The target was a DUF2249 domain-containing protein from Terasakiella.

Target sequence: MTIKANNNYPCDGKIPEGWDLPELKDRVEIKDNCVFADLTGLSAPTPMVGTLKILEQLSTEQHFEGLYPHSPIQLFPHLNENGWSWEVLEKTPKGVTLKIFKESKTA

Starting antibody Fv, with heavy (HC) and light (LC) chains each numbered sequentially: VH: EVQLQQSGVELVRAGSSVKMSCKASGYDVTESSTNWVKQRPGQGLEWIGYNFPVLGTTTYNEKFKGKTTLTVDKSSNTAYMQLRSLTSEDSAVYFCARYDDSSFDIDLEYWGQGTTLTVSS VL: DIQMTQIPSSLSASLGDRVSISCRASQDLGYGHNWYQQKPDGTIKLLIYFTDDLVSGVPSRFSGSGSGTDYSLTISNLEQEDIATYFCQQNKVFPLTFGGGTKLEIK

A model of the two together, with the target as the first chain:
Amino acid sequence: MTIKANNNYPCDGKIPEGWDLPELKDRVEIKDNCVFADLTGLSAPTPMVGTLKILEQLSTEQHFEGLYPHSPIQLFPHLNENGWSWEVLEKTPKGVTLKIFKESKTA
Amino acid sequence: EVQLQQSGVELVRAGSSVKMSCKASGYDVTESSTNWVKQRPGQGLEWIGYNFPVLGTTTYNEKFKGKTTLTVDKSSNTAYMQLRSLTSEDSAVYFCARYDDSSFDIDLEYWGQGTTLTVSS
Amino acid sequence: DIQMTQIPSSLSASLGDRVSISCRASQDLGYGHNWYQQKPDGTIKLLIYFTDDLVSGVPSRFSGSGSGTDYSLTISNLEQEDIATYFCQQNKVFPLTFGGGTKLEIK
Repeated sequence: MTIKANNNYPCDGKIPEGWDLPELKDRVEIKDNCVFADLTGLSAPTPMVGTLKILEQLSTEQHFEGLYPHSPIQLFPHLNENGWSWEVLEKTPKGVTLKIFKESKTA
Repeated sequence: EVQLQQSGVELVRAGSSVKMSCKASGYDVTESSTNWVKQRPGQGLEWIGYNFPVLGTTTYNEKFKGKTTLTVDKSSNTAYMQLRSLTSEDSAVYFCARYDDSSFDIDLEYWGQGTTLTVSS
Repeated sequence: DIQMTQIPSSLSASLGDRVSISCRASQDLGYGHNWYQQKPDGTIKLLIYFTDDLVSGVPSRFSGSGSGTDYSLTISNLEQEDIATYFCQQNKVFPLTFGGGTKLEIK
């Protein structure tokens, strides 16, 4: 796994360097401080590997929103190991939208 | 069809080592996590650790660090757990398990049938 | 490590009954809470993940609920096949930890 620090992610909405994830082509959208990915229709291990690679490229002001076809049961302890927080934005029979972010220092 | 077939009953002497197998079929063992769980007779479940080859990670419960080694052989599509310096406390049923998050069917966390280990003095 | 306290340790009920099993965690789990069933022959399967998501093929008489540190499994309209030991589990942080189990018998 070749995951890089997110110090290469500018706040101008450009795709960060190292996001050459061919399996995620056309699935990632960046707007303001939100990086969104539609991970539905992908098979293991791509949703997890792709999520972790995107997270390594995020700046501290950015957050990730992932649309998963079902609740990503294996993802959570990896998020915790890497200091990520998460929040379920939407949970429907069609999928789960998960917000992944770093906690603010002003807490 | 996903299946995990574990090696059978193991009878070993205290102080020796044992290596148990967990042969996967229906999926590539390197593209999922293989979890290992211990259950002593009449007791609960205790997570030993997991190996997730595509992430390059092996994570151990601290209680089993030094006692266990988890490996995967891609050519035989088999995960292995080695236990060393065996004592009677290691006598238990050991399970391997994997979660399948592919496609539309999320109900497919699969468990092997268990390997019964008996350690004799 | 997150401690998982499961109550009761054993339970005896009649066919058709509604039963509930309690699971308390030593810290907030978010959605990282699951339920497992171990049949008398030793086979184990996941019943409920992500707190309240029912695994496909599991009867709808099983349900999960809870938040924070308090979670429960409910079985309505108890059937003979429900004779098993039930374990709660957290998967928010490593090491993954299980509750002590609840042995369900039908009289």

All structures and outcomes here came from computational prediction and assessment of the interface, not from measurement.

The first variant was LC Lys92Arg in CDR-L3, where the lysine lay against target Trp86. Computed binding stayed about level, and the starting design remained the template. Arginine touched the same tryptophan, so one long, positively charged side chain apparently stood in for the other.

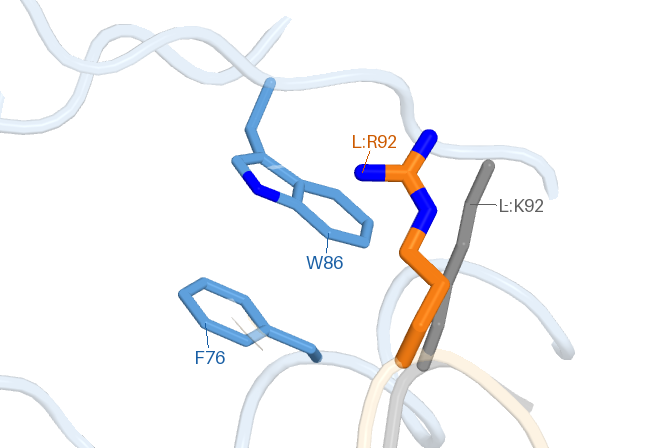
LC Lys92Arg beside target Phe76 and Trp86, with the old side chain gray, the new one orange and the target's residues blue. The close-ups each come from a single predicted structure, whose polar contacts are dashed; the discussion ignores those that don't recur across predictions.

LC Gly30Arg replaced a CDR-L1 glycine that had no consistent contact with the target. Computed binding went up, and this variant became the template. The arginine rested against target Trp86 and hydrogen-bonded to its backbone. A long side chain that offers both a flat face and hydrogen-bond donors probably suited this aromatic residue on a strand.

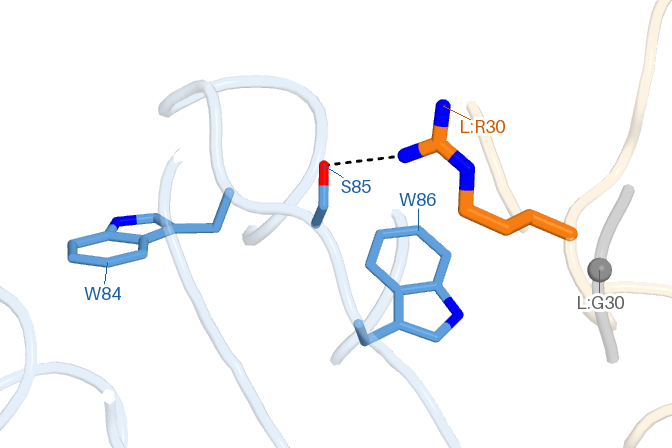
LC Gly30Arg with target Trp84, Ser85 and Trp86.

HC Ser102Ala, in CDR-H3, changed a serine that touched target Ser43 and Pro47 and hydrogen-bonded to the Ala44 backbone. With computed binding essentially unchanged, the template was kept. Alanine sat against target Pro47 and Met48, and that nonpolar contact may have offset the missing hydrogen bond.

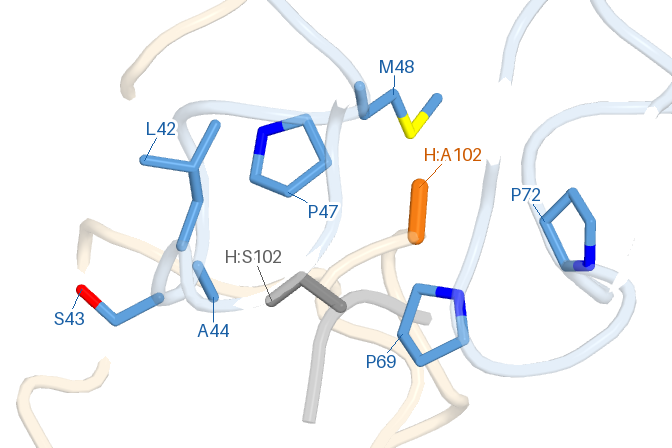
HC Ser102Ala near target Ser43, Ala44, Pro47 and Met48.

Next door was HC Asp101Val. The aspartate lay along target Pro72, Ile73 and Gln74, hydrogen-bonding to the backbone of Ile73, Gln74 and Leu75. Computed binding went down. Valine touched target Met48 and Gln74, but it has no oxygens to accept hydrogen bonds from backbone NH groups, which was the likely cost. New backbone hydrogen bonds from HC Phe104 and Asp105 to target His70 did not make up for it.

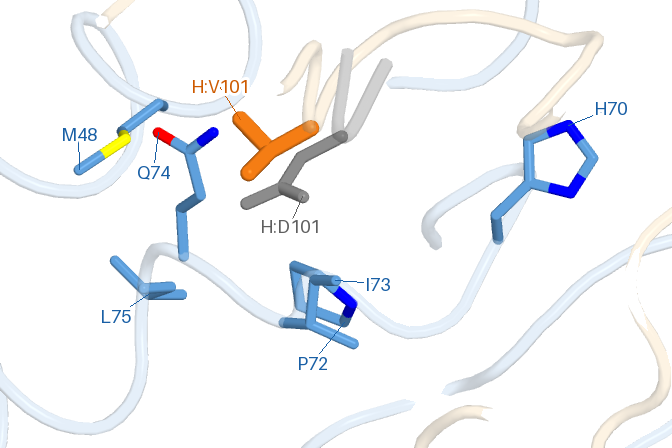
HC Asp101Val with target Met48 and the stretch from Pro72 to Leu75.

HC Ser32Ile altered a CDR-H1 serine with no regular partner on the target. The result was a drop in computed binding. Isoleucine reached target Ala44, while HC Leu108 lost touch with target Ile73. These small changes did not clearly explain the decline.

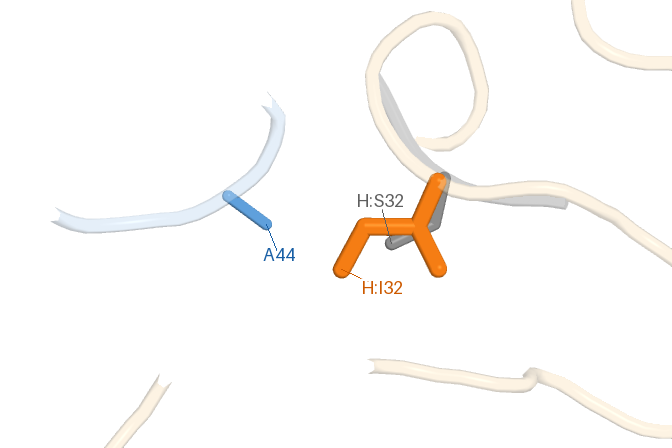
HC Ser32Ile next to target Ala44.

In LC Asn91Ala, the outgoing CDR-L3 asparagine had hydrogen-bonded to the backbone of target Ile73. Computed binding hardly moved, and the template stayed. Alanine made a nonpolar contact with Ile73 instead, suggesting that this hydrogen bond was dispensable.

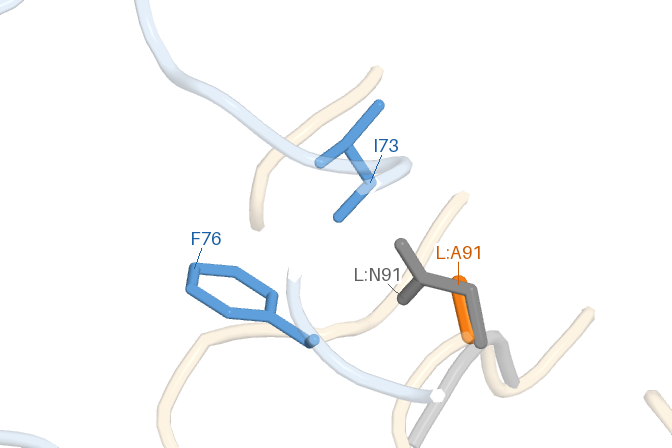
LC Asn91Ala with target Ile73 and Phe76.

LC Asn91Asp put a charge on that same partner of the target Ile73 backbone. This too left computed binding about where it was and was not carried forward. The similarly shaped aspartate hydrogen-bonded to the backbone of target Gln74, apparently an even trade.

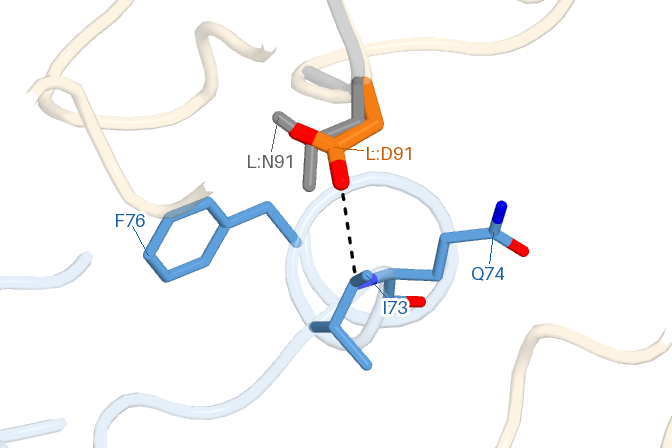
LC Asn91Asp with target Ile73, Gln74 and Phe76.

One variant combined HC Phe52Met, Asp101Gly and Phe104Ile. Originally, HC Phe52 in CDR-H2 touched target Pro45 and Met48, HC Asp101 held the Ile73 to Leu75 backbone, and HC Phe104 touched target Pro69. Together the replacements sent computed binding down. Methionine kept only target Met48, glycine merely grazed the target, and isoleucine met target Gly41 and Pro69. Losing the aspartate's hydrogen bonds was a plausible cause, though the three effects could not be separated.

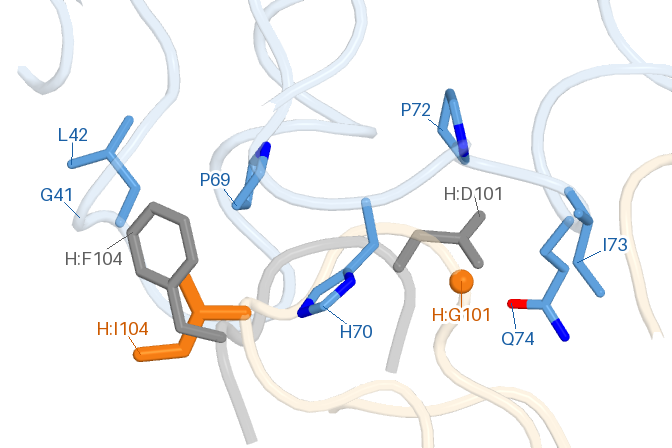
HC Asp101Gly and Phe104Ile near target Gly41, Pro69, Ile73 and Gln74.

HC Val54Ala, HC Asp100Glu and LC Asp53Ile were made together. The valine had touched target Pro45, and HC Asp100 had only brushed the target. LC Asp53, in CDR-L2, had a hydrogen bond to target Ser71 and a salt bridge with target Lys91. Computed binding fell. Alanine still reached Pro45 and glutamate remained peripheral, but isoleucine could make neither polar interaction, so it was the likeliest culprit.

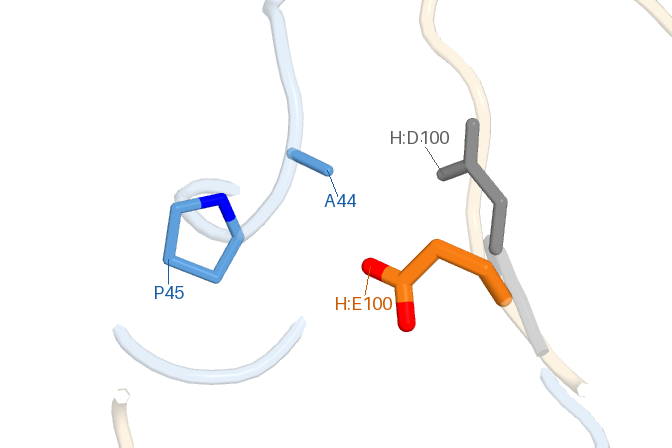
HC Asp100Glu near target Ala44 and Pro45.

HC Ser102Arg returned to the serine nestled against target Ser43, Ala44 and Pro47. Down went computed binding. Arginine only skimmed target Leu42 and Ala44, and HC Tyr99 and Leu108 lost contacts too. Since alanine had been tolerated, the site probably lacked room for a large, charged side chain.

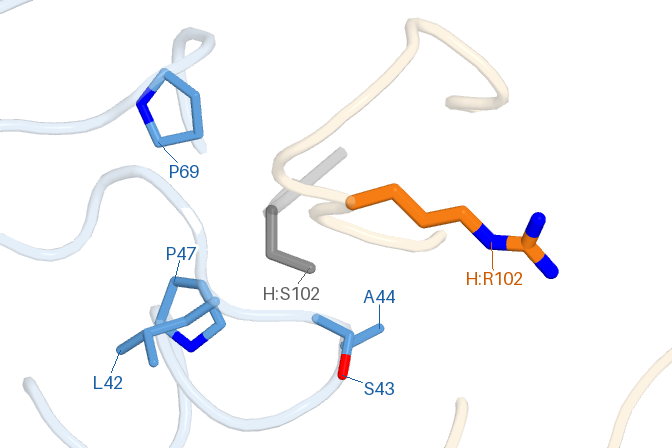
HC Ser102Arg among target Leu42, Ser43, Ala44 and Pro47.

LC Phe50Ile swapped out a CDR-L2 ring that spanned target Ser71, Phe76 and Val88. The replacement lowered computed binding. Isoleucine kept only Ser71, so being hydrophobic was apparently not enough without the ring's reach and flat surface.

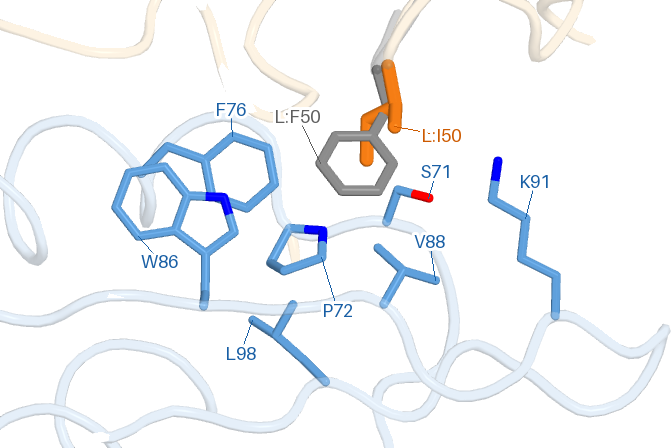
LC Phe50Ile with target Ser71, Phe76 and Val88.

Another variant joined HC Asp101Gln, LC Asp53Val and LC Asn91Thr. All three original residues made polar contacts: HC Asp101 with the target's Ile73 to Leu75 backbone, LC Asp53 with target Ser71 and Lys91, and LC Asn91 with the target Ile73 backbone. Computed binding declined. None of the new residues made more than glancing contact, and added packing by LC Phe50 did not compensate. As LC Asn91 had tolerated other changes, the two lost aspartates were the stronger suspects.

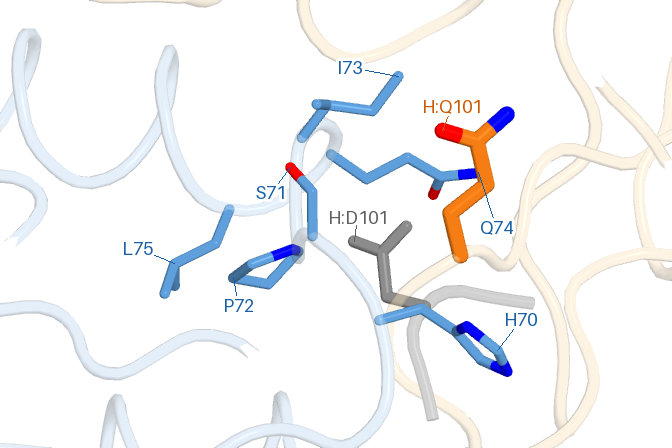
HC Asp101Gln along the target stretch from His70 to Leu75.

HC Phe104Gln came with LC Asp53Gln and LC Phe94Ser. HC Phe104 had touched target Pro69, LC Asp53 had paired with target Ser71 and Lys91, and LC Phe94 in CDR-L3 had covered target Pro77, His78 and Glu81. For this combination, computed binding went down. The HC glutamine found no lasting partner, the LC glutamine formed no salt bridge, and serine scarcely reached Pro77. Any of these losses could have contributed.

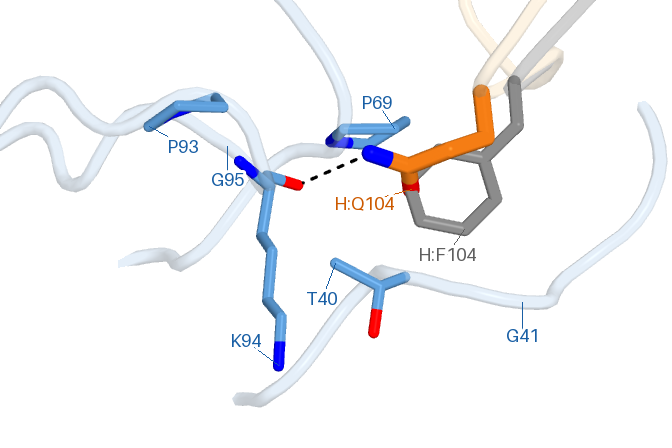
HC Phe104Gln near target Gly41 and Pro69.

LC Gly32Val added a side chain at a CDR-L1 position that had no persistent target contact. Computed binding rose, making this the new template, with LC Arg30 retained. Valine settled against target Phe76 and Trp86, probably filling unused space beside the two rings with a compact hydrophobic group. HC Phe104 also picked up target Leu42.

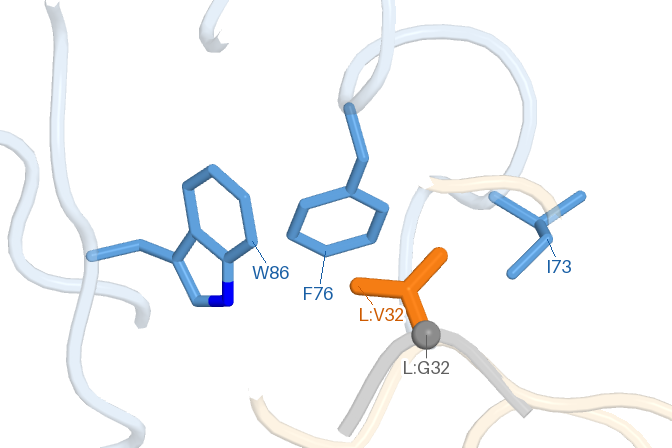
LC Gly32Val with target Ile73, Phe76 and Trp86.

HC Val54Gly removed the CDR-H2 side chain resting on target Pro45. There was no real change in computed binding, so the valine stayed. Glycine only brushed target Val49, while HC Leu55 gained target His78. The valine's contact seemed either minor or easily offset.

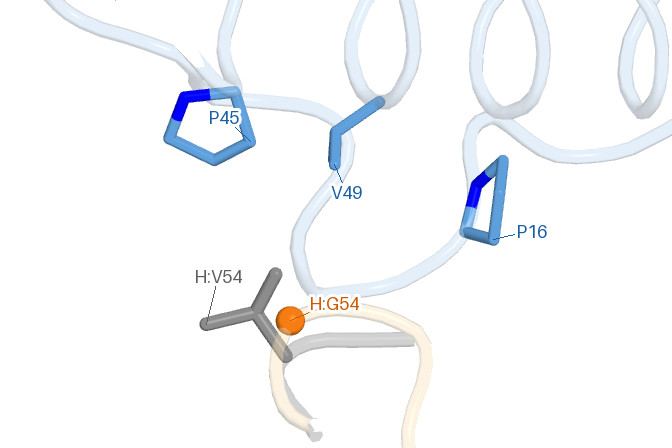
HC Val54Gly near target Pro45 and Val49.

HC Asp101Lys was tried with LC Asn34Asp and LC Tyr49Phe. In this template, HC Asp101 made only light contacts around target Pro72 to Gln74, LC Asn34 touched target Ile73, and the framework residue LC Tyr49 touched target His70 and Ser71. Computed binding went down sharply. Lysine met Ile73, the new aspartate largely lost it, and phenylalanine touched His70 and Ile73. A positive charge facing backbone NH groups and a negative one beside hydrophobic Ile73 may both have been unfavorable, but neither was tested alone.

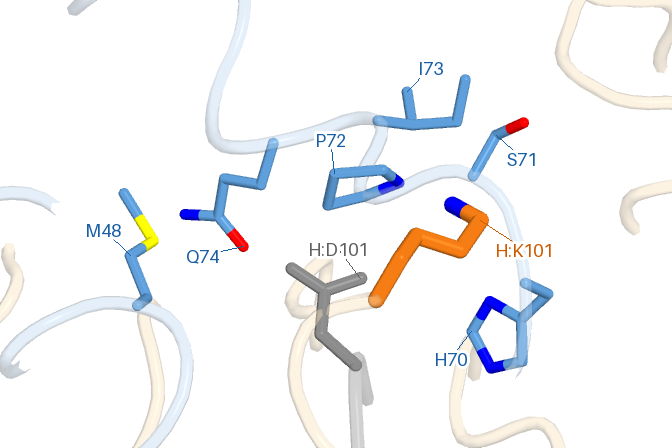
HC Asp101Lys near target Met48 and the stretch from His70 to Gln74.

HC Glu31Leu, HC Tyr99Phe and LC Lys92Arg formed one variant. The CDR-H1 glutamate had touched target Pro45, the CDR-H3 tyrosine target Ile73 and Gln74, and the lysine target Asn80 and Trp86. Computed binding went up, and all three were carried forward. Leucine kept Pro45, phenylalanine kept Gln74, and arginine made only faint contacts. LC Val32 and Phe50 both gained target Ile73, although two hydrogen bonds elsewhere disappeared. Leucine may have suited the nonpolar proline better than glutamate did, and LC Lys92Arg alone had been neutral earlier, but no single replacement could be credited.

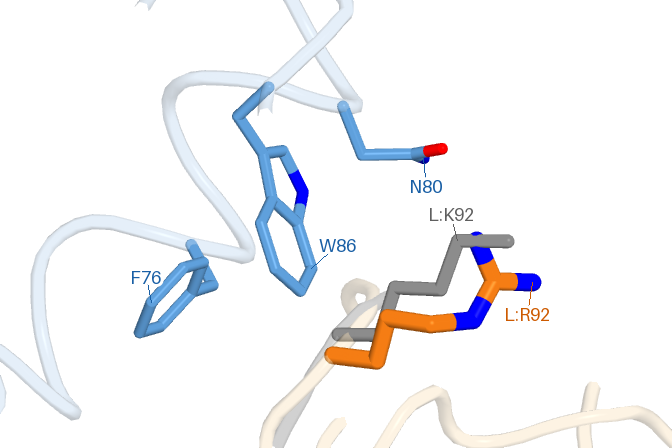
LC Lys92Arg with target Phe76, Asn80 and Trp86.

That variant was the best overall, carrying HC Glu31Leu and Tyr99Phe with LC Gly30Arg, Gly32Val and Lys92Arg. Its computed binding was far above that of the starting design, and its interface was predicted with confidence.

Final sequence: VH: EVQLQQSGVELVRAGSSVKMSCKASGYDVTLSSTNWVKQRPGQGLEWIGYNFPVLGTTTYNEKFKGKTTLTVDKSSNTAYMQLRSLTSEDSAVYFCARFDDSSFDIDLEYWGQGTTLTVSS VL: DIQMTQIPSSLSASLGDRVSISCRASQDLRYVHNWYQQKPDGTIKLLIYFTDDLVSGVPSRFSGSGSGTDYSLTISNLEQEDIATYFCQQNRVFPLTFGGGTKLEIK

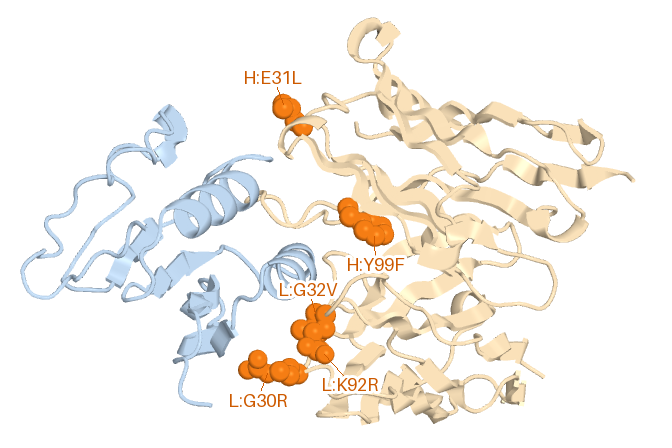
The final complex, with the target pale blue, the binder pale orange and side chains that differ from the start as orange spheres.

Overall, the predictions favored covering the target's hydrophobic patch of Ile73, Phe76, Trp86 and Val88. That meant a compact nonpolar residue at LC 32, an aromatic ring at LC 50, and arginine at LC 30 reaching both Trp86 and its backbone. They also favored aspartate at HC 101, beside target Gln74, and a small residue at HC 102.

With less certainty, because these positions changed only in combinations, the predictions favored aspartate at LC 53 for target Ser71 and Lys91, phenylalanine at LC 94 over target Pro77 and His78, and nonpolar residues at HC 31 and 99. HC 54 and LC 91 tolerated the single replacements tried. The changes to avoid were removing either of those aspartates, shrinking the ring at LC 50, and putting arginine at HC 102 or isoleucine at HC 32.